# Fitting a small helical binder to a HEPN domain

How do you grip a surface that is oily in one place and charged in the next? That is the problem posed by our target, a HEPN domain-containing protein from Actinomycetes. Its helices present aromatic and aliphatic side chains among glutamates and arginines. Burying hydrocarbon generally pays, but taking water from a charged group is costly unless a suitable partner replaces it.

Here is the target: MTRRAARFVDRRSTIRKQLAEIDSIILLAGETDELVARGYLEQFAVVRLSGFIESSVGHMVHGYLEENAAYRVRSFGKRQTERLPSMSPENLEQLVSSFDSDWAATLTEYLARDENRQTLSNLIGARHALAHGSATNVSGSLLRQYHRVAESIVQLLEDMFLPLKKA

And here is our starting design, a minibinder of 79 residues: MTLEEKGREILQSKSAKELYKEFKRKVKDILKKNPNNPESDALVRLLKVFRNALKSGDFDPLDIYLIIQLFEPFMKKIK

Co-folded model of the target and the binder:
């Protein structure tokens, strides 16, 4: 395994650790019978899932720049991506297309399947509603849909930004 | 001003860890007054989740602020 591949494995491991922590929040919510408390834990999971996508994209962009960009381009690129927008489908497509049009086409194809575009849009919207003081409860089944899309989107993007090569 | 804008402003002078400590103190005060309330028990479980998130270090501090603000009205009703 090259040093580049080893660094990508490390970043992928960090991303997976964050997702596992969110899994524990979702599990705790499912074990909580008191309805008000369950609702708050579910909202916490929504915020963490939205943040997980943003954080993971940050890790992927910075990891890619560290391994593929010349020093001053790397420094500039990291500064330009220091604060990412919410990862709505449109913002995510725009970001990915700025790196590679074929990557963007693959992402758009994924978003067209299984209502993935709408599910991602709803997750980001639910976090935005909280940020504006208008959050509403989320069902356990919707939360699991959010989790599925967050996990699969991040896995798709990891293959683009943090590719592994085997000897 | 949105909660997000307020949170970014506060995070210029307070860390997510400091926000957690303030939140924890408030929860402990509620627990003293309401030791067997099911809603108080839920707050204890939430503190545990917050602490674990802070220990991981891979979180957006703004999200910690937003969740604390979500719970503030709820905690005021328990008091």
């Amino acid at each position: 395994m090259t040093r580049r591949a080893a660094r990508f494995v490390d970043r992928r491991s960090t991303i997976r650790k964050q997702l596992a922590e969110i899994d524990s929040i979702i599990l705790l919510a499912g074990e909580t019978d008191e309805l008000v408390a369950r609702g708050y834990l579910e909202q916490f999971a929504v915020v963490r899932l939205s943040g997980f996508i943003e954080s993971s994209v940050g890790h992927m962009v910075h990891g890619y720049l560290e391994e593929n960009a010349a020093y001053r381009v790397r420094s500039f690129g990291k500064r330009q991506t220091e604060r990412l927008p919410s990862m709505s489908p449109e913002n995510l497509e725009q970001l990915v297309s700025s790196f590679d049009s074929d990557w963007a086409a693959t992402l758009t194809e994924y978003l067209a399947r299984d209502e993935n575009r709408q599910t991602l849009s709803n997750l980001i919207g639910a976090r935005h509603a909280l940020a504006h003081g208008s959050a509403t409860n989320v069902s356990g089944s919707l939360l699991r849909q959010y989790h599925r899309v967050a996990e699969s989107i991040v896995q798709l993007l990891e293959d683009m930004f943090l590719p592994l090569k085997k000897a | 001003m949105t909660l997000e804008e307020k949170g970014r402003e506060i995070l210029q002078s307070k860390s997510a860890k400091e926000l957690y400590k303030e939140f924890k103190r408030k929860v402990k005060d509620i627990l003293k007054k309401n030791p067997n309330n099911p809603e108080s028990d839920a707050l204890v479980r939430l503190l545990k989740v917050f602490r674990n998130a802070l220990k991981s270090g891979d979180f957006d501090p703004l999200d910690i602020y937003l969740i604390i603000q979500l719970f503030e009205p709820f905690m005021k009703k328990i008091k």

Every structure and every change in binding that follows is computed, and none has been measured. Each candidate is built on the running best and compared with it.

## 1. p.Leu70Ile

Assuming the binder acquires p.Leu70Ile, the complex is predicted to be far more stable. In the binder's fourth helix, Leu70 lies against target Tyr40, Gln43 and Leu130, whereas isoleucine meets Tyr40, Leu41 and Phe44. The whole binder shifts, bringing its Leu62 onto target Val47 and giving its Asp58 a backbone hydrogen bond to target Arg48. Branching closer to the backbone may let the helix seat better. This becomes the running best.

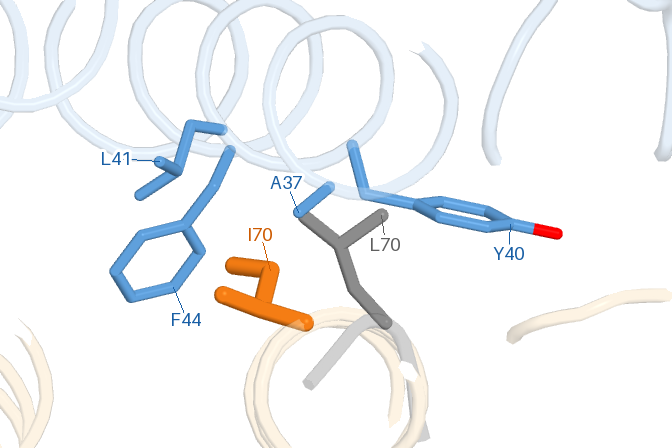
The p.Leu70Ile swap beside target Tyr40, Leu41 and Phe44, with the old binder laid onto the new pose, the old side chain gray, the new one orange and target residues blue. Throughout, dashed lines are the polar contacts of just the one model drawn; only those that persist from model to model count as bonds in the text.

## 2. p.Leu3Asn

For p.Leu3Asn, the predicted verdict is a greatly impaired binder. Binder Leu3 rests on target Gly133 and forms a backbone-to-backbone hydrogen bond with target Ala131. Asparagine hardly reaches either, and as the pose moves, binder Asp60 loses its salt bridge to target Arg127. Leucine's side chain probably holds the backbone where it can bond, so we keep it.

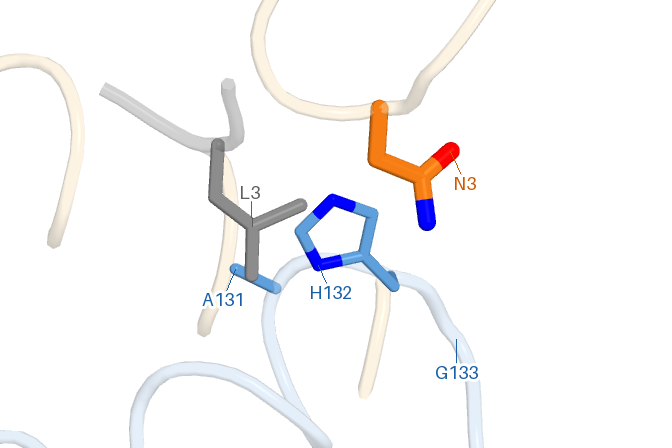
The p.Leu3Asn swap near target Ala131, His132 and Gly133, with the old binder laid onto the new pose.

## 3. p.Pro73Val

With p.Pro73Val, the modelled complex seems more tightly bound. Proline touches target Val36 and Ala37, while valine touches Ala37 and Tyr40. Nearby, binder Phe74 reaches target Leu41, and binder Lys77 reaches target Glu34. Proline cannot donate a backbone hydrogen bond, so replacing it plausibly steadies this end of the fourth helix. We carry valine forward.

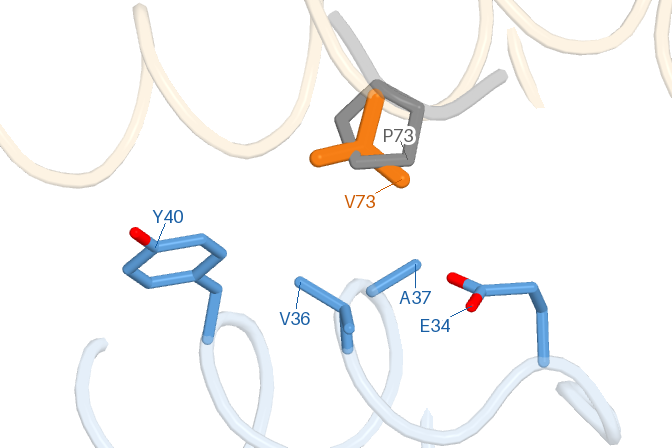
The p.Pro73Val swap beside target Val36, Ala37 and Tyr40.

## 4. p.Leu66Phe

If the binder takes on p.Leu66Phe, we expect a complex about as stable as before. Leucine already covers target Tyr40, Gln43, Phe44 and Val47. The ring adds target Leu130, but binder Phe59 leaves target Phe44, and perhaps gains and losses cancel. The running best stands.

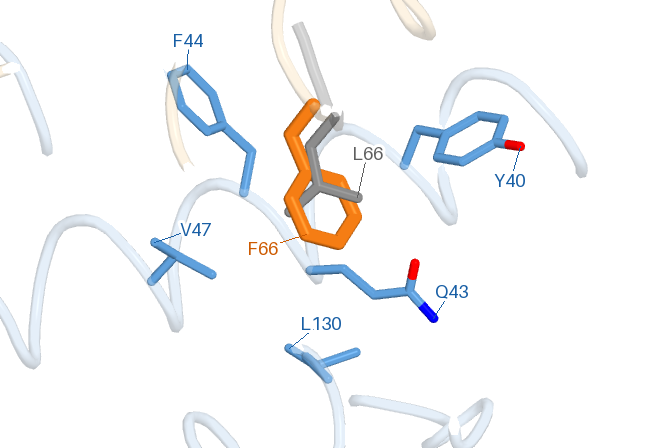
The p.Leu66Phe swap among target Tyr40, Gln43, Phe44, Val47 and Leu130.

## 5. p.Glu39Tyr + p.Lys77Arg

For p.Glu39Tyr + p.Lys77Arg, the computed verdict is an improved binder. Arginine keeps lysine's contact with target Glu34 and adds a salt bridge. In a binder loop, Glu39 has no lasting partner, and its replacement only grazes that same target glutamate. The new charge pair is a tempting explanation, though removing a nearby acid could also help. We cannot separate the swaps, and both go forward.

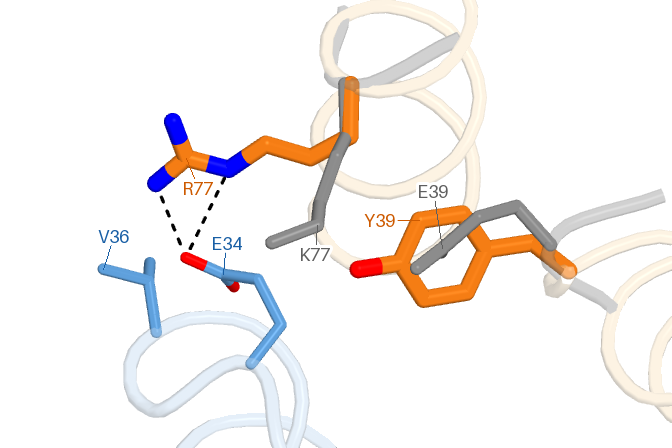
The p.Glu39Tyr + p.Lys77Arg swaps near target Glu34 and Val36.

## 6. p.Thr2Tyr + p.Ala42Ile

With p.Thr2Tyr + p.Ala42Ile, the predicted complex seems more loosely bound. Tyrosine leans on target His132 just as threonine does, and isoleucine, in the binder's third helix, firms up a faint contact with target Leu28. Elsewhere, binder Asp58 loses a hydrogen bond to target Gln18, and binder Phe59 leaves target Arg48. Extra bulk at either site may disturb that loop. Neither swap stays.

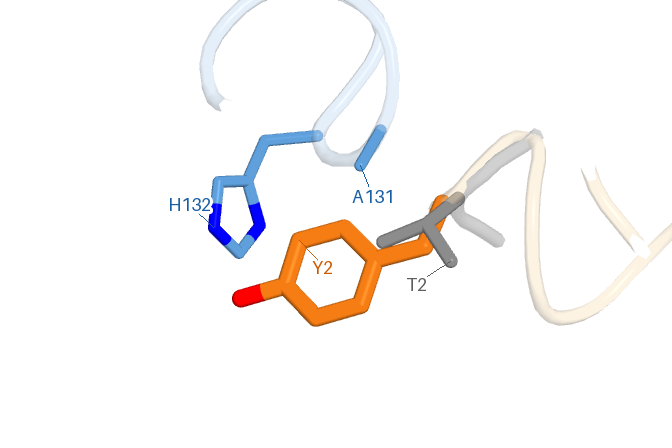
The p.Thr2Tyr swap beside target Ala131 and His132.

## 7. p.Phe59Arg

Assuming the binder acquires p.Phe59Arg, the complex is predicted to be less stable. Phenylalanine sits against target Phe44 and Arg48, but arginine finds no steady partner. Its loop neighbour, binder Asp58, gains a salt bridge to target Arg48 while losing hydrogen bonds to target Gln18, Arg48 and Ser55. That looks like a poor exchange, and phenylalanine remains.

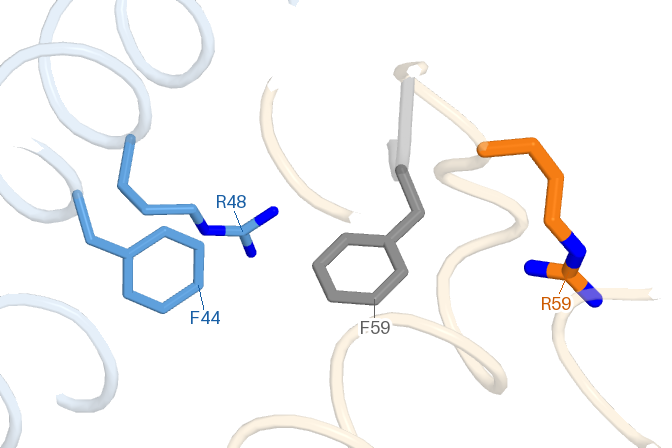
The p.Phe59Arg swap near target Phe44 and Arg48.

## 8. p.Asn52Ser + p.Ala53Val + p.Leu66Tyr

For p.Asn52Ser + p.Ala53Val + p.Leu66Tyr, the predicted verdict is an improved binder. In the third helix, serine hydrogen-bonds to target Glu21 and valine settles against target Arg48, where their predecessors only brush the surface. Tyrosine retains leucine's contacts and adds a hydrogen bond to target Gln43. Any of these could help offset binder Phe59 leaving target Phe44 and Arg48. All three swaps join the running best.

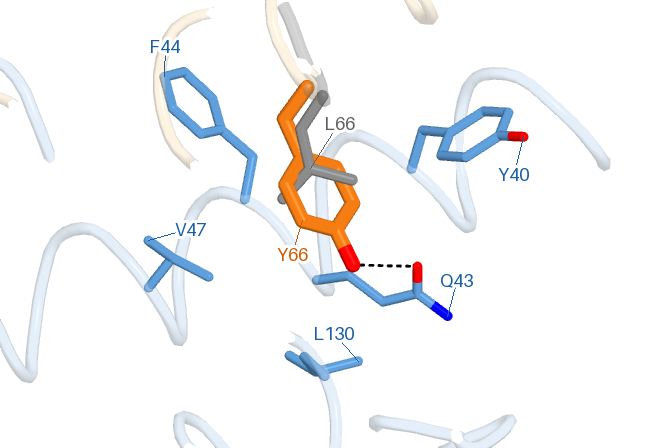
The p.Leu66Tyr swap among target Tyr40, Gln43, Phe44 and Val47.

## 9. p.Val49Asn + p.Val53Ala

With p.Val49Asn + p.Val53Ala, the modelled complex seems far more loosely bound. Asparagine keeps valine's contact with target Ile25 and adds hydrogen bonds to target Ser24 and the Glu21 backbone. Alanine, meanwhile, largely lets go of target Arg48. The new bonds may fail to repay the cost of stripping water from an amide, and the lost packing may hurt too. We keep both valines.

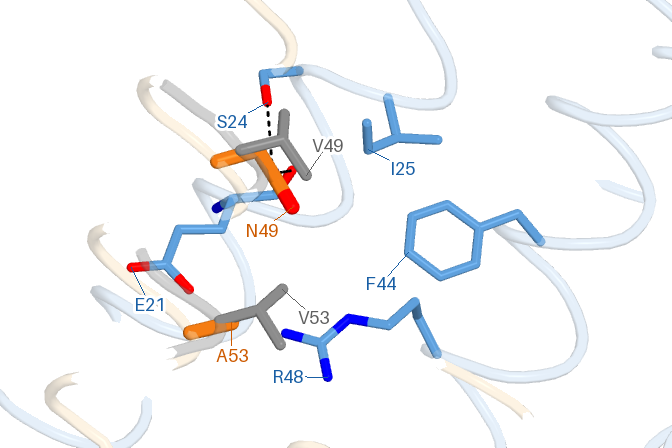
The p.Val49Asn + p.Val53Ala swaps near target Glu21, Ser24, Ile25 and Arg48.

## 10. p.Asp63Glu + p.Tyr66Phe

Give the binder p.Asp63Glu + p.Tyr66Phe, and the complex is expected to be less stable. Glutamate preserves aspartate's contact with target Phe44 and its salt bridge to target Arg48. Phenylalanine reaches target Leu130 but forfeits the hydrogen bond to Gln43. Binder Asp58 also loses its bonds to target Arg48 and Ser55. Either the longer acid or the missing hydroxyl could be responsible, and neither swap is kept.

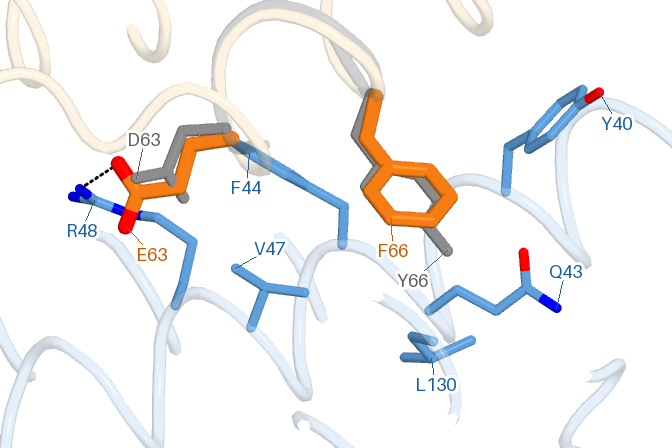
The p.Asp63Glu + p.Tyr66Phe swaps beside target Gln43, Phe44, Arg48 and Leu130.

## 11. p.Gln69Met

For p.Gln69Met, the computed verdict is a roughly equivalent binder. Both side chains reach from the fourth helix to target Tyr40, suggesting that this contact cares little whether the tip is polar. Glutamine stays.

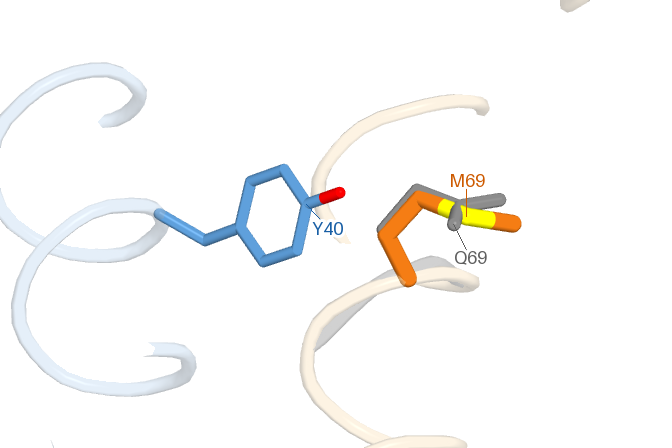
The p.Gln69Met swap beside target Tyr40.

## 12. p.Glu4Leu

With p.Glu4Leu, the predicted complex seems about as tightly bound. The binder's first helix gives up a salt bridge to target Arg127, and leucine merely skims target Ala131. The bridge may be worth little, as is common when water competes for the charges. The running best is unchanged.

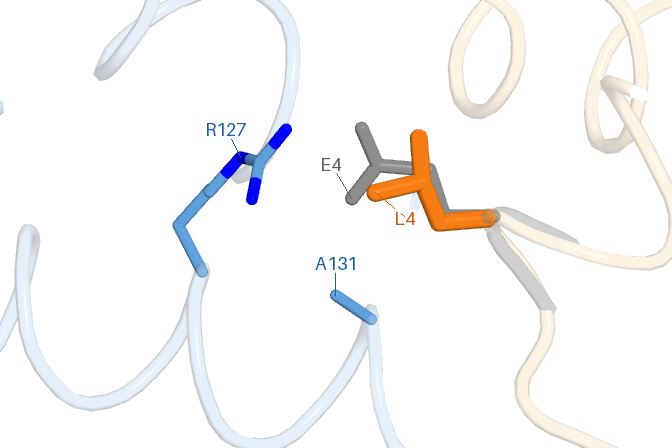
The p.Glu4Leu swap near target Arg127 and Ala131.

## 13. p.Tyr39Arg + p.Val49Tyr

Assuming the binder acquires p.Tyr39Arg + p.Val49Tyr, the predicted stability stays about the same. Binder Tyr49 extends beyond target Ile25 to Glu21, Phe44 and Arg48, hydrogen-bonding to the last. However, binder position 39 loosens its contact with target Glu34, and binder Asp58 loses its bond to target Ser55. These effects may balance, and we adopt neither swap.

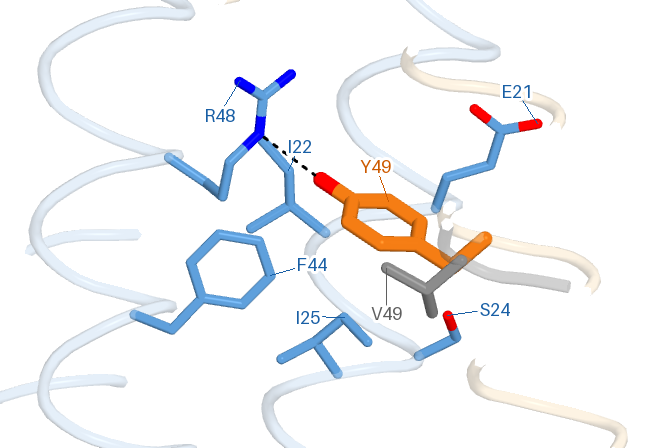
The p.Val49Tyr swap among target Glu21, Ile25, Phe44 and Arg48.

## 14. p.Val53Ile

For p.Val53Ile, the prediction is an essentially equivalent binder. Isoleucine keeps valine's contact with target Arg48 and also touches Glu21 and Phe44. The contacts do not explain why that brings no gain. Valine remains.

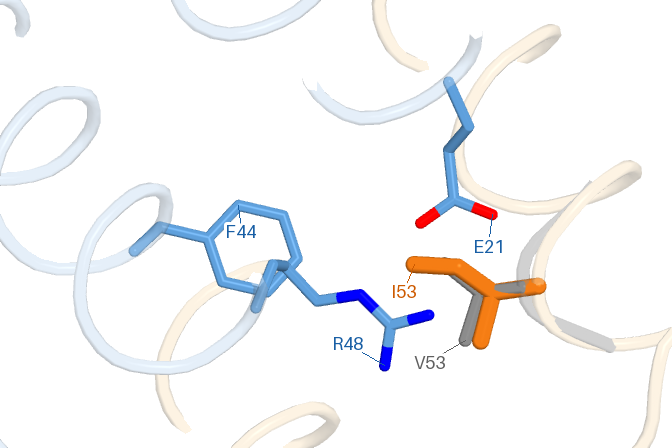
The p.Val53Ile swap near target Glu21, Phe44 and Arg48.

## 15. p.Ile70Phe

With p.Ile70Phe, the modelled complex seems far more loosely bound. The ring still meets target Leu41 and Phe44 but loses Tyr40. Leucine, isoleucine and phenylalanine are all hydrophobic, so the strong preference for isoleucine here probably reflects shape. We keep it.

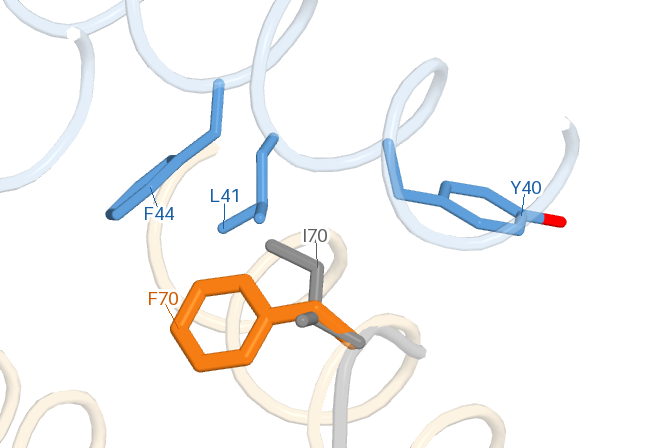
The p.Ile70Phe swap beside target Tyr40, Leu41 and Phe44.

## 16. p.Glu4Asn + p.Asp58Glu + p.Asp63Phe

If the binder takes on p.Glu4Asn + p.Asp58Glu + p.Asp63Phe, we expect a far less stable complex. Asparagine drops the salt bridge to target Arg127. Binder Glu58 still bonds to target Ser55 but loses the backbone hydrogen bond to target Arg48, while binder Phe63 keeps target Phe44 and loses the salt bridge to that same arginine. Since leucine is tolerated at binder position 4, releasing target Arg48 is the likelier cause. None of these swaps goes forward.

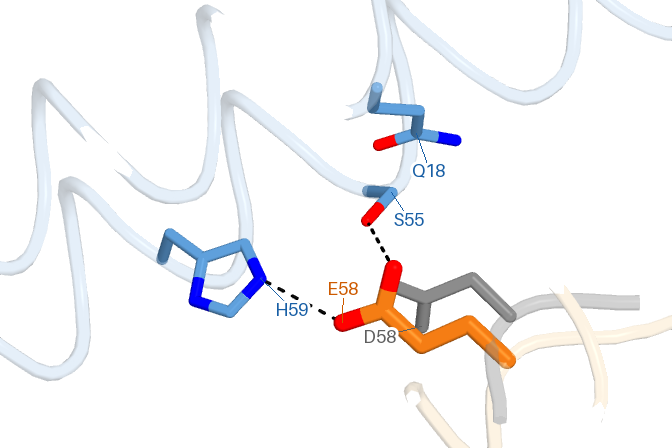
The p.Asp58Glu swap near target Gln18, Ser55 and His59.

## 17. p.Leu46Ile + p.Leu62Pro + p.Val73Ile

For p.Leu46Ile + p.Leu62Pro + p.Val73Ile, the computed verdict is a comparable binder. Binder Ile46 makes fuller contact with target Leu28, and binder Ile73 keeps valine's partners, target Val36, Ala37 and Tyr40. Proline surrenders leucine's packing against target Val47 and Ala131, while binder Leu3 moves onto target Leu130 and Ala131, possibly compensating. The running best stands.

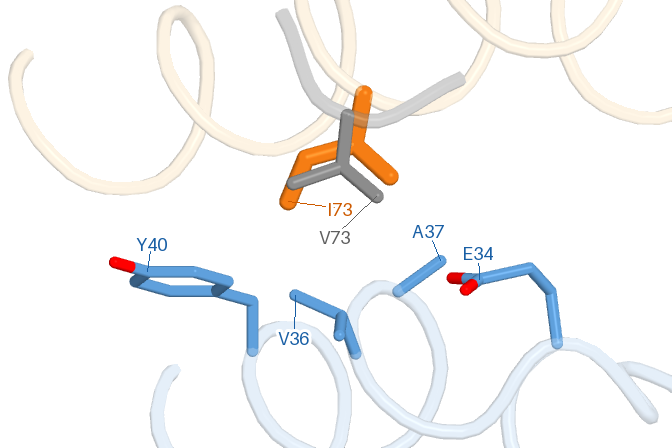
The p.Val73Ile swap beside target Val36, Ala37 and Tyr40.

## 18. p.Ala42Asp + p.Tyr66Gln

With p.Ala42Asp + p.Tyr66Gln, the predicted complex seems about as tightly bound as before. Where alanine scarcely reaches target Leu28, aspartate rests against it and hydrogen-bonds to target Thr32. Glutamine holds target Phe44 and Val47 but gives up Tyr40 and Gln43. Either the aspartate compensates or tyrosine's extra contacts are dispensable. Neither swap is retained.

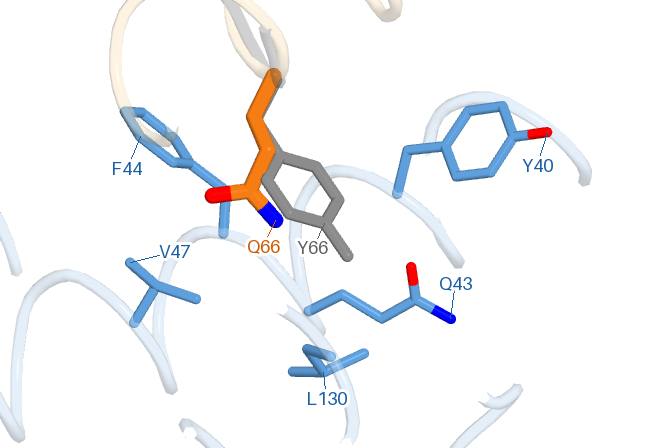
The p.Tyr66Gln swap among target Tyr40, Gln43, Phe44 and Val47.

## The overall best design

Candidate 8 is our overall best, and it is predicted to bind far better than the starting design. It carries p.Glu39Tyr + p.Asn52Ser + p.Ala53Val + p.Leu66Tyr + p.Leu70Ile + p.Pro73Val + p.Lys77Arg.

Here is its sequence: MTLEEKGREILQSKSAKELYKEFKRKVKDILKKNPNNPYSDALVRLLKVFRSVLKSGDFDPLDIYYIIQIFEVFMKRIK

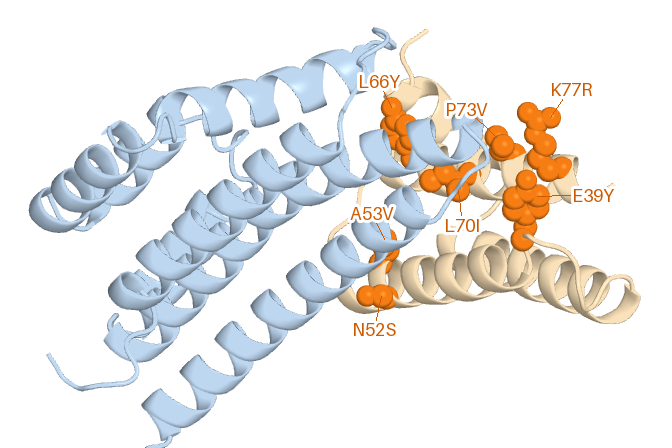
The whole final complex, with the target pale blue, the binder pale orange and side chains that differ from the start as orange spheres.

## What this target wants

The predictions favor a binder whose fourth helix fits closely over target Tyr40, Leu41, Phe44 and Val47. The clearest preferences, each isolated by a single swap, are isoleucine at binder position 70 and valine over proline at 73. Binder position 66 seems more forgiving: tyrosine covers the patch and bonds to target Gln43, but is never shown to be essential.

Around that core, the predictions favor keeping binder Leu3 against the target's Ala131 backbone, and the short acids at binder positions 58 and 63 beside target Arg48. Every candidate that loses the backbone hydrogen bond between binder Asp58 and that arginine fares worse. With less certainty, because the swaps come in groups, they favor valines at binder positions 49 and 53, binder Ser52 facing target Glu21, and binder Tyr39 and Arg77 near target Glu34.

They argue against asparagine at binder position 3, arginine at 59 and phenylalanine at 70, and they give little reason to add bulk merely to touch more surface. What they favor is a well-shaped hydrophobic core that leaves the backbone hydrogen bonds around it intact.